# Nanobody substitutions against a DUF393 domain-containing protein

The target is a DUF393 domain-containing protein from Cyanophyceae.

Target sequence: MSYIVIYDGNCNLCVTLVQVLESIDKGELFEYIPMQDLEKLNQFGITAQDCEMGMILIDGNALECRWQGSDAAEEIGRLLPVGVINSLT

Starting nanobody, numbered sequentially: EVQLLESGGGLVQPGGSLRLSCAASGRTSSISAEAWFRQAPGKERELVSEIDSYGNTNYADSVKGRFTISRDNSKNTLYLQMNSLKPEDTAVYYCNAVVDSGRPYYLYWGQGTLVTVSS

Predicted structure:
Amino acid sequence: MSYIVIYDGNCNLCVTLVQVLESIDKGELFEYIPMQDLEKLNQFGITAQDCEMGMILIDGNALECRWQGSDAAEEIGRLLPVGVINSLT
Amino acid sequence: EVQLLESGGGLVQPGGSLRLSCAASGRTSSISAEAWFRQAPGKERELVSEIDSYGNTNYADSVKGRFTISRDNSKNTLYLQMNSLKPEDTAVYYCNAVVDSGRPYYLYWGQGTLVTVSS
């Protein structure tokens, strides 16, 4: 089971955050797709315009179910190990 | 929950026209954006056109000037007017809708309608 994170690959901060998330999750929970990969975005029904409102998180087991922006960040935080979340707060 | 049903596909000659419809039912007042995608045999799904709740539209370069997206809110129906059709427009056309029901939000697809442009 995994979630899909769609992020802005041209945003240095966004790329850094994805790298941190990848190091924490070790590729076990999240798959990361840059929004510049339009062919993959189209498979999920996501347009470049949709991405203007922020990062998108998709439930890999229920592809219709999604979060965006701060909602996506909050849900990612819920999915991360508790110890990591506590050390970051 | 929203259900989407496409119609209006069929066989048409090059240069012809078709109007696709996507009828929405269920909690349609929560729909915040809609789009048409298509998938030709052996190709990946691609965006054709999109429209948001403010009426802003966008079109793929390959269909600009030939296709028009529109929405009739009184009928809860999305349309795609396709003019000057070419054989490369042959594909299954899908509508989708974004339903903003809070956290999470949902994206639903229709089943698709086949458009064949052949001489």

All structures and binding outcomes described here are computed rather than measured.

## CDR2 and the CDR3 backbone

Introducing D52P/G102R into the binder increases its predicted affinity for the target. In CDR2, aspartate 52 only grazes the target's Q49, whereas proline packs against it, and the binder's Y54 comes to rest on the target's M53. In CDR3, arginine 102 brushes the target's D71, where glycine has no steady contact. Proline may stiffen CDR2 usefully, but neither substitution can be credited alone. This mutant becomes the baseline.

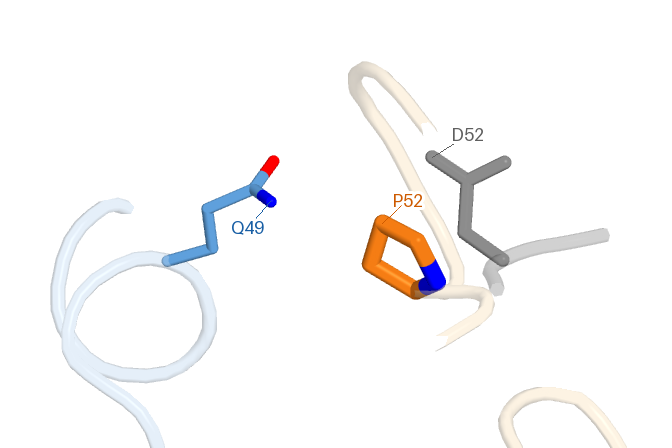
D52P beside the target's Q49, with the old side chain in gray, the new one in orange and target residues in blue. Throughout, dashed lines are the polar contacts of just the one model drawn; the text follows the consensus of the predictions, so the two can differ.

If L107V is made in CDR3, the baseline is expected to remain the better binder. Both residues form a backbone hydrogen bond with the target's E64 and pack on its R66, but only leucine reaches its G45. Valine is shorter and branches close to the backbone, so it probably leaves that space unfilled.

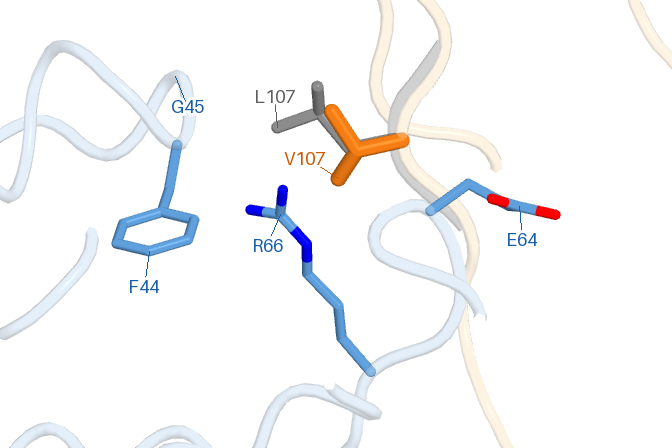
L107V with the target's F44, G45, E64 and R66.

The calculations indicate that Y105R strongly disfavors complex formation. The CDR3 tyrosine pairs backbone to backbone with the target's R66 and packs on R66 and W67, whereas the mutant yields no reliable bound structure. A flexible, positive side chain is plausibly a poor substitute for a flat ring beside a target arginine.

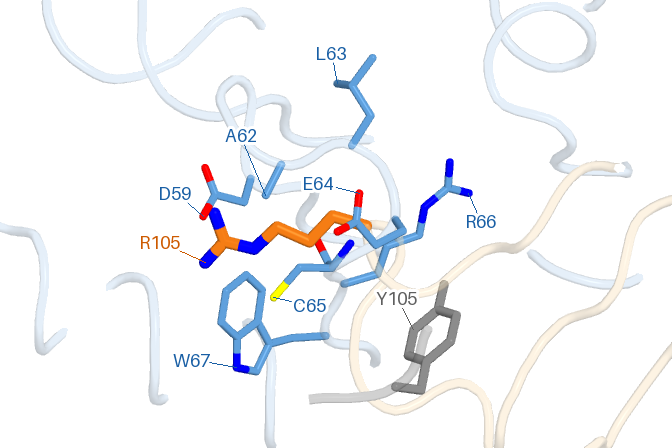
Y105R laid onto the baseline's pose, with the target's D59, A62, L63, E64, C65, R66 and W67.

With P52N/L107V installed, the binder is predicted to be far inferior. Valine again misses the target's G45. Asparagine 52 merely skims the target's Q49, and the binder's Y54 leaves the target's M53. Since L107V alone costs less, removing the proline probably adds to the loss.

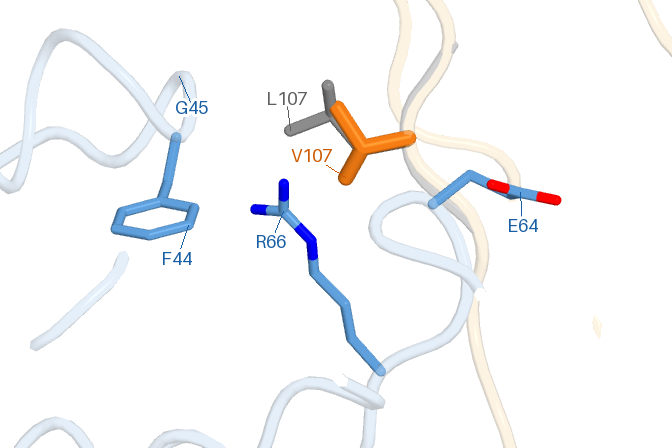
L107V in the P52N/L107V mutant, with the target's F44, G45, E64 and R66.

Once P52A/N96D is introduced, the modelled binding becomes weaker. Alanine 52 makes no steady contact, giving up the target's Q49, and the packing of the binder's Y54 on the target's M53 disappears again. At the base of CDR3, aspartate 96 touches the target's G45 as lightly as asparagine does. The visible losses lie in CDR2, although the added charge could also matter. The baseline remains D52P/G102R.

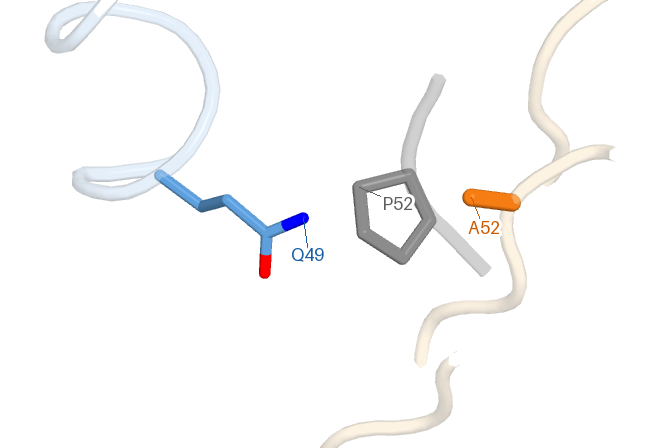
P52A beside the target's Q49.

## CDR3 side chains and their CDR2 partners

Introducing Y54L/L107I greatly decreases predicted affinity. Leucine 54 still packs on the target's M53. Isoleucine 107, like valine, keeps the target's E64 and R66 but misses its G45, and the binder's Y108 slips off the target's E64. Isoleucine has the same volume as leucine, so shape may matter at 107, though Y54L could share the cost.

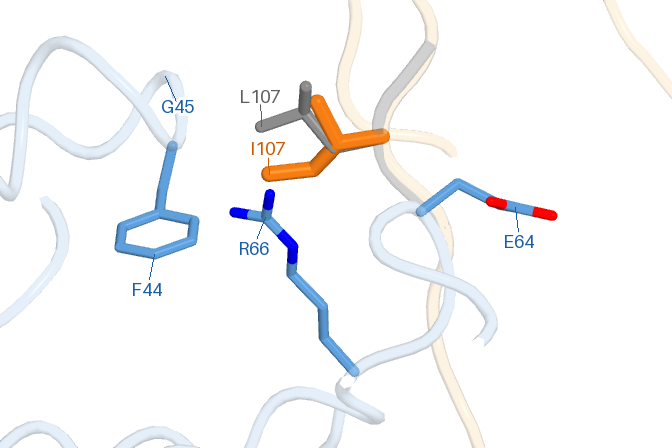
L107I with the target's F44, G45, E64 and R66.

If P52D/Y105F is adopted, the baseline is predicted to be by far the better binder. Phenylalanine 105 preserves tyrosine's backbone pairing and packing and also reaches the target's Q68, while the binder's framework R45 gains a backbone hydrogen bond to the target's N42. Restoring aspartate 52 loosens the contact with the target's Q49 and costs that with its M53. The penalty could come from CDR2, the missing tyrosine hydroxyl, or both.

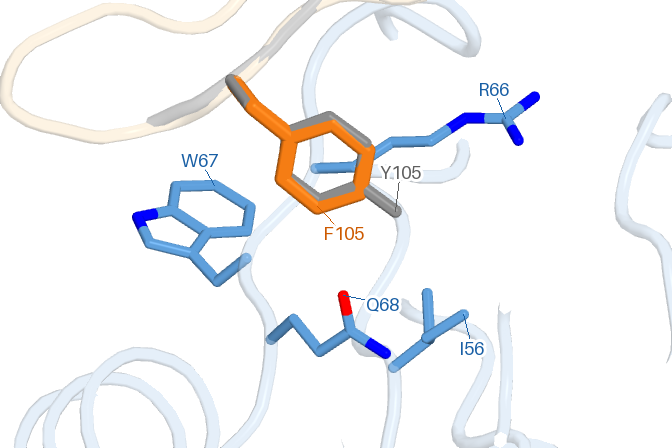
Y105F with the target's I56, R66, W67 and Q68.

The calculations indicate that P104E strongly disfavors association with the target. Proline 104 in CDR3 lies against the target's C65, R66 and W67, and with glutamate no binding mode can be assigned with confidence. In this baseline, the loop may rely on proline's rigidity to present the neighboring Y105.

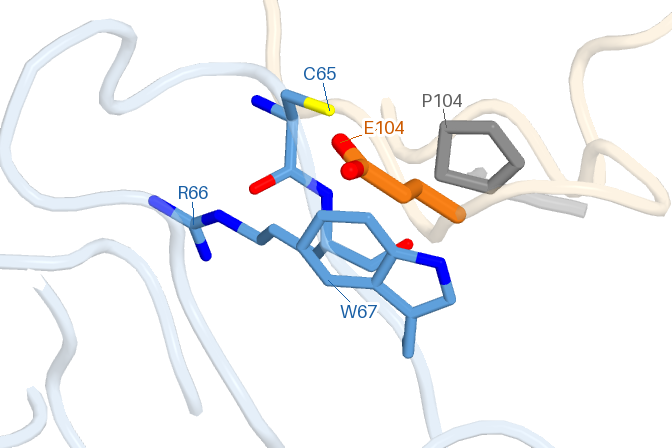
P104E superimposed on the baseline's pose, with the target's C65, R66 and W67.

With R103K/P104Y installed, the binder is expected to be far inferior. The baseline's R103 forms salt bridges with the target's D71 and E74, next to the packed P104. The mutant has no dependable pose, so its contacts offer no explanation. Lysine keeps the charge, which makes the bulky tyrosine the likelier, though unproven, cause.

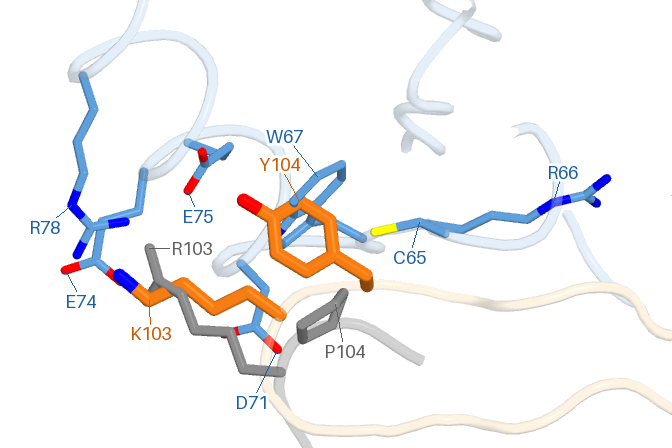
R103K/P104Y laid onto the baseline's pose, with the target's C65, R66, W67, D71, E74, E75 and R78.

## CDR1, CDR2 and the flanks of CDR3

Once A33K is introduced, the binder is predicted to bind more tightly. Alanine 33 in CDR1 has no steady contact, but lysine hydrogen-bonds to the target's T47 and packs on its D50, forming a salt bridge. The positive charge may also ease repulsion between that aspartate and the binder's E50. The binder's R45 and N58 gain hydrogen bonds to the target's Q43 and Q49, respectively, while its P52 and Y54 lose their packing. A33K joins the baseline.

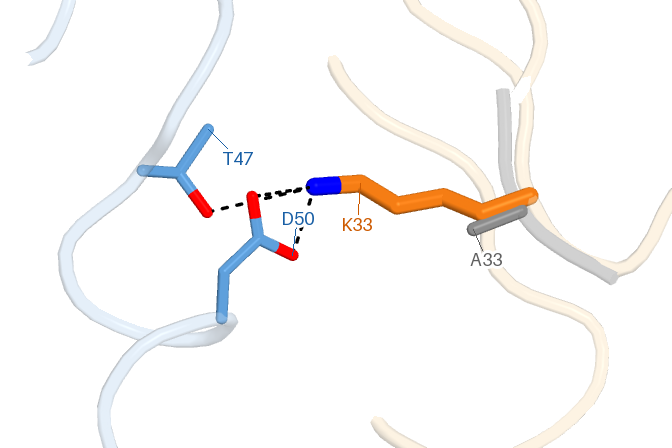
A33K with the target's T47 and D50.

Introducing R103K/Y106Q lowers the computed affinity. Lysine 103 retains the salt bridge to the target's D71 but not that to its E74, perhaps because it lacks arginine's broad charged tip. Glutamine 106 packs on the target's E64 but, unlike tyrosine, misses its C65, and the binder's Y108 also loses the target's E64. Either substitution could be responsible.

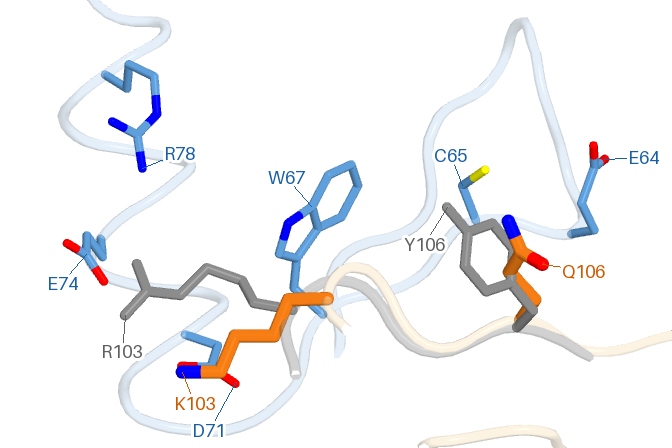
R103K/Y106Q with the target's E64, C65, W67, D71, E74 and R78.

If E50L is made in CDR2, the baseline is expected to stay the stronger binder. Glutamate 50 sits near the target's like-charged D50, but it packs on and hydrogen-bonds to the target's T47 and Q49. Leucine only grazes that threonine, and the binder's K33 loses its hydrogen bond to the target's T47 and its packing on the target's D50. The polar network appears to be worth more than relief from the repulsion.

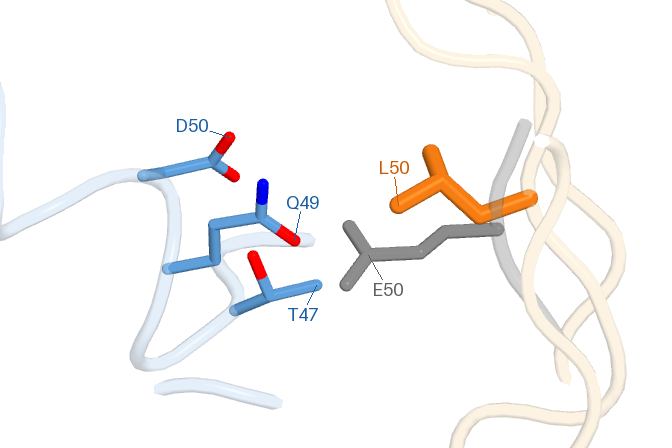
E50L with the target's T47, Q49 and D50.

## CDR3 along the target's C65–Q68 strand

The calculations indicate that P104F strongly disfavors complex formation. Proline packs on the target's C65 and W67, whereas phenylalanine leaves the placement of the binder uncertain. Together with the earlier tyrosine mutant, this suggests that the site has little room for an aromatic ring.

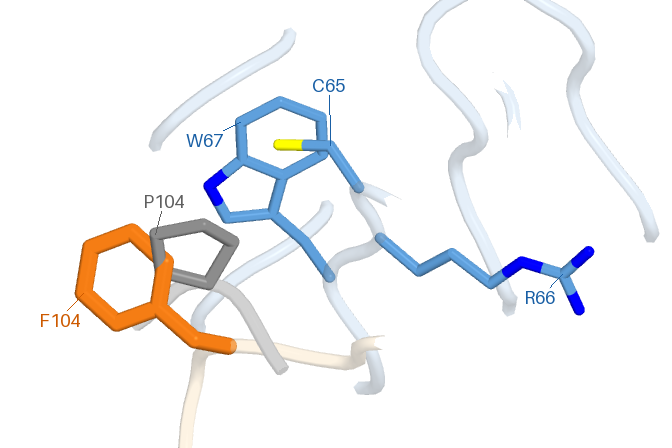
P104F superimposed on the baseline's pose, with the target's C65, R66 and W67.

With P52V/Y105H installed, the binder is predicted to be much poorer. Valine 52 grazes the target's Q49, as proline now does. Histidine 105 keeps the backbone bond to the target's R66, but its smaller, more polar ring no longer packs on R66 or W67. The binder's N56 and Y108 also lose the target's Q49 and E64, respectively. Lost ring packing is a plausible cause, although it is not tested alone.

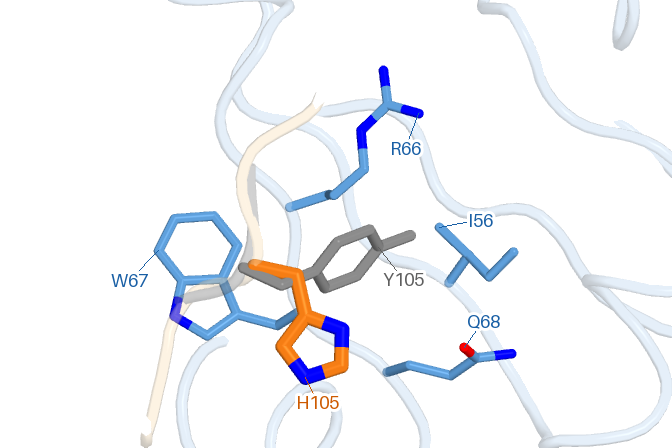
Y105H with the target's I56, R66, W67 and Q68.

Once Y105W is introduced, the modelled binding becomes far weaker. Tryptophan keeps the backbone bond and the packing on the target's R66 and W67, and extends to its Q68. These contacts do not explain the loss; the site may need tyrosine's particular shape or its hydroxyl.

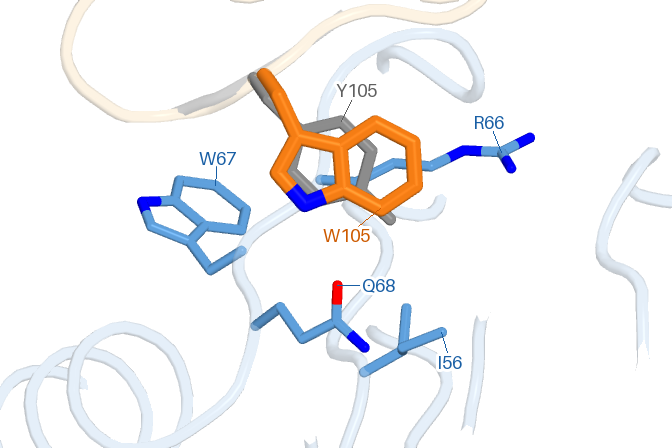
Y105W with the target's I56, R66, W67 and Q68.

Introducing V98R/P104E increases predicted affinity. Valine 98 in CDR3 has no steady contact, whereas arginine hydrogen-bonds to the target's Q68, and glutamate 104 packs on the target's C65 and W67 as proline does. The binder's R103 releases the target's D71 and pairs with its E74 and E75, while the binder's N58 loses the target's Q49. P104E alone is heavily penalized in the earlier baseline, so R98, K33 or both may supply anchoring that makes proline dispensable. Both substitutions enter the baseline.

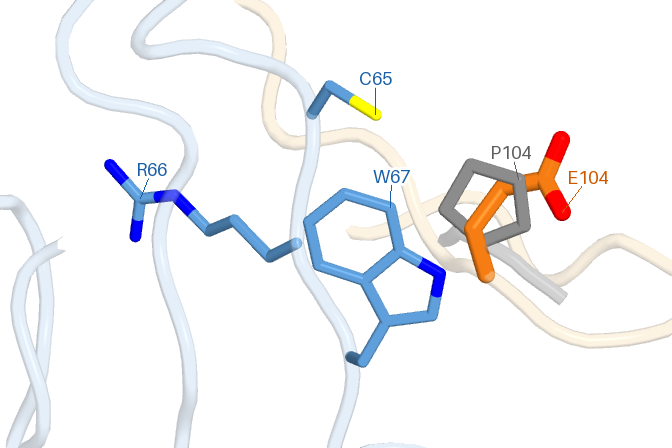
P104E in the V98R/P104E mutant, with the target's C65, R66 and W67.

If N96L/Y105N is adopted, the baseline is expected to remain much the better binder. Leucine 96 packs on the target's G45, which asparagine only brushes, but asparagine 105 keeps just the backbone bond to the target's R66. The binder's R98 and E50 lose hydrogen bonds to the target's Q68 and Q49, and its K33 stops packing on the target's D50. Backbone pairing without the ring again appears insufficient.

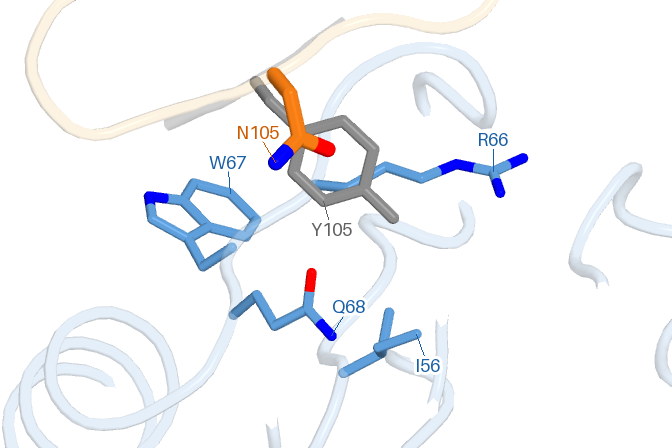
Y105N with the target's I56, R66, W67 and Q68.

## Position 103 and the target's D71–R78 helix

The calculations indicate that K33S/R103G disfavors binding. Serine 33 loses lysine's hold on the target's T47 and D50. Glycine 103 trades salt bridges with the target's E74 and E75 for a backbone hydrogen bond to its W67. The binder's R98 now pairs with the target's D50, but this and other rearrangements apparently do not compensate. Given the benefit of A33K, losing the lysine probably contributes.

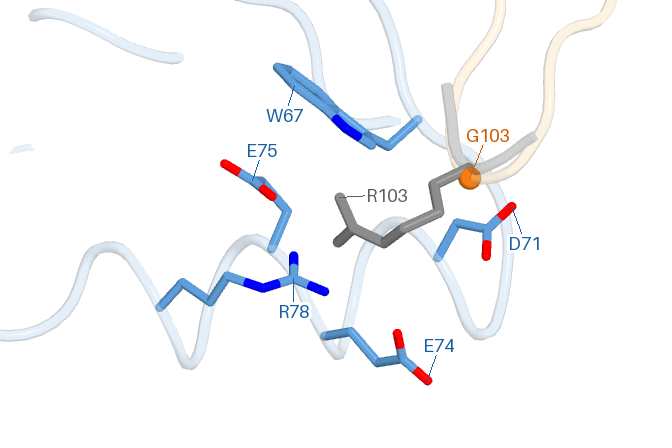
R103G with the target's W67, D71, E74, E75 and R78.

With G55I/R103P installed, the binder is predicted to be roughly equivalent. In CDR2, isoleucine 55 grazes the target's Q49, as glycine does, and also its E52, while the binder's E50 loses its hydrogen bond to the target's Q49. Proline 103 gives up arginine's salt bridges, escapes the target's like-charged R78 and packs on its D71. The binder's R102 forms a salt bridge with that aspartate, possibly offsetting the loss. The baseline is retained.

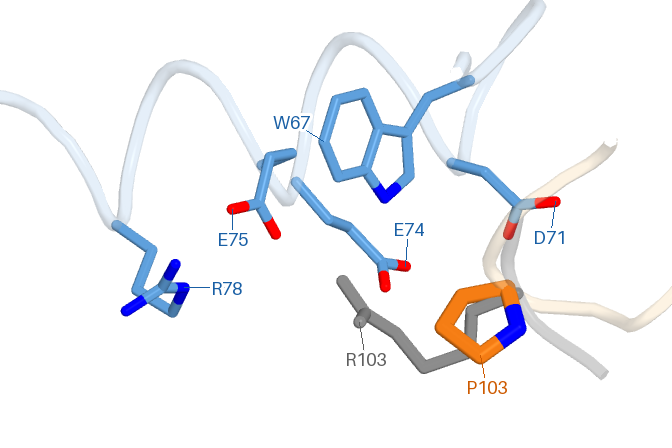
R103P with the target's W67, D71, E74, E75 and R78.

## What the target asks of a binder

The best design carries A33K/D52P/V98R/G102R/P104E and is predicted to bind far better than the starting nanobody.

Final sequence: EVQLLESGGGLVQPGGSLRLSCAASGRTSSISKEAWFRQAPGKERELVSEIPSYGNTNYADSVKGRFTISRDNSKNTLYLQMNSLKPEDTAVYYCNARVDSRREYYLYWGQGTLVTVSS

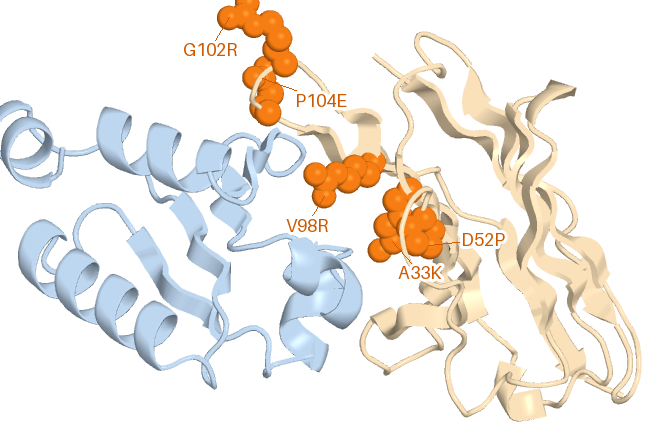
The final complex, with the target in pale blue, the binder in pale orange and side chains that differ from the start as orange spheres.

The predictions favor a CDR3 that pairs its backbone with the target's E64 and R66, using tyrosine at 105 to cover the target's R66 and W67 and leucine at 107 to reach its G45. Every mutant replacing either residue fares worse, so even close relatives are best avoided. Tyrosine at 106 appears useful, though it is never changed alone. Position 104 accepts proline, or glutamate in the presence of K33 and R98, while aromatic rings are disfavored.

Around this core, the predictions favor polar side chains with reach: lysine at 33 for the target's T47 and D50, glutamate rather than leucine at 50 for its T47 and Q49, and arginine at 98, tested only with P104E, for its Q68. A positive charge facing the acidic helix seems helpful, and may come from either 103 or 102. Proline is the preferred residue at 52, although its packing fades in later designs and its effect is never isolated. The binder's framework F37, L47 and W109 pack on the target's N42–T47 stretch, but their preferences remain untested.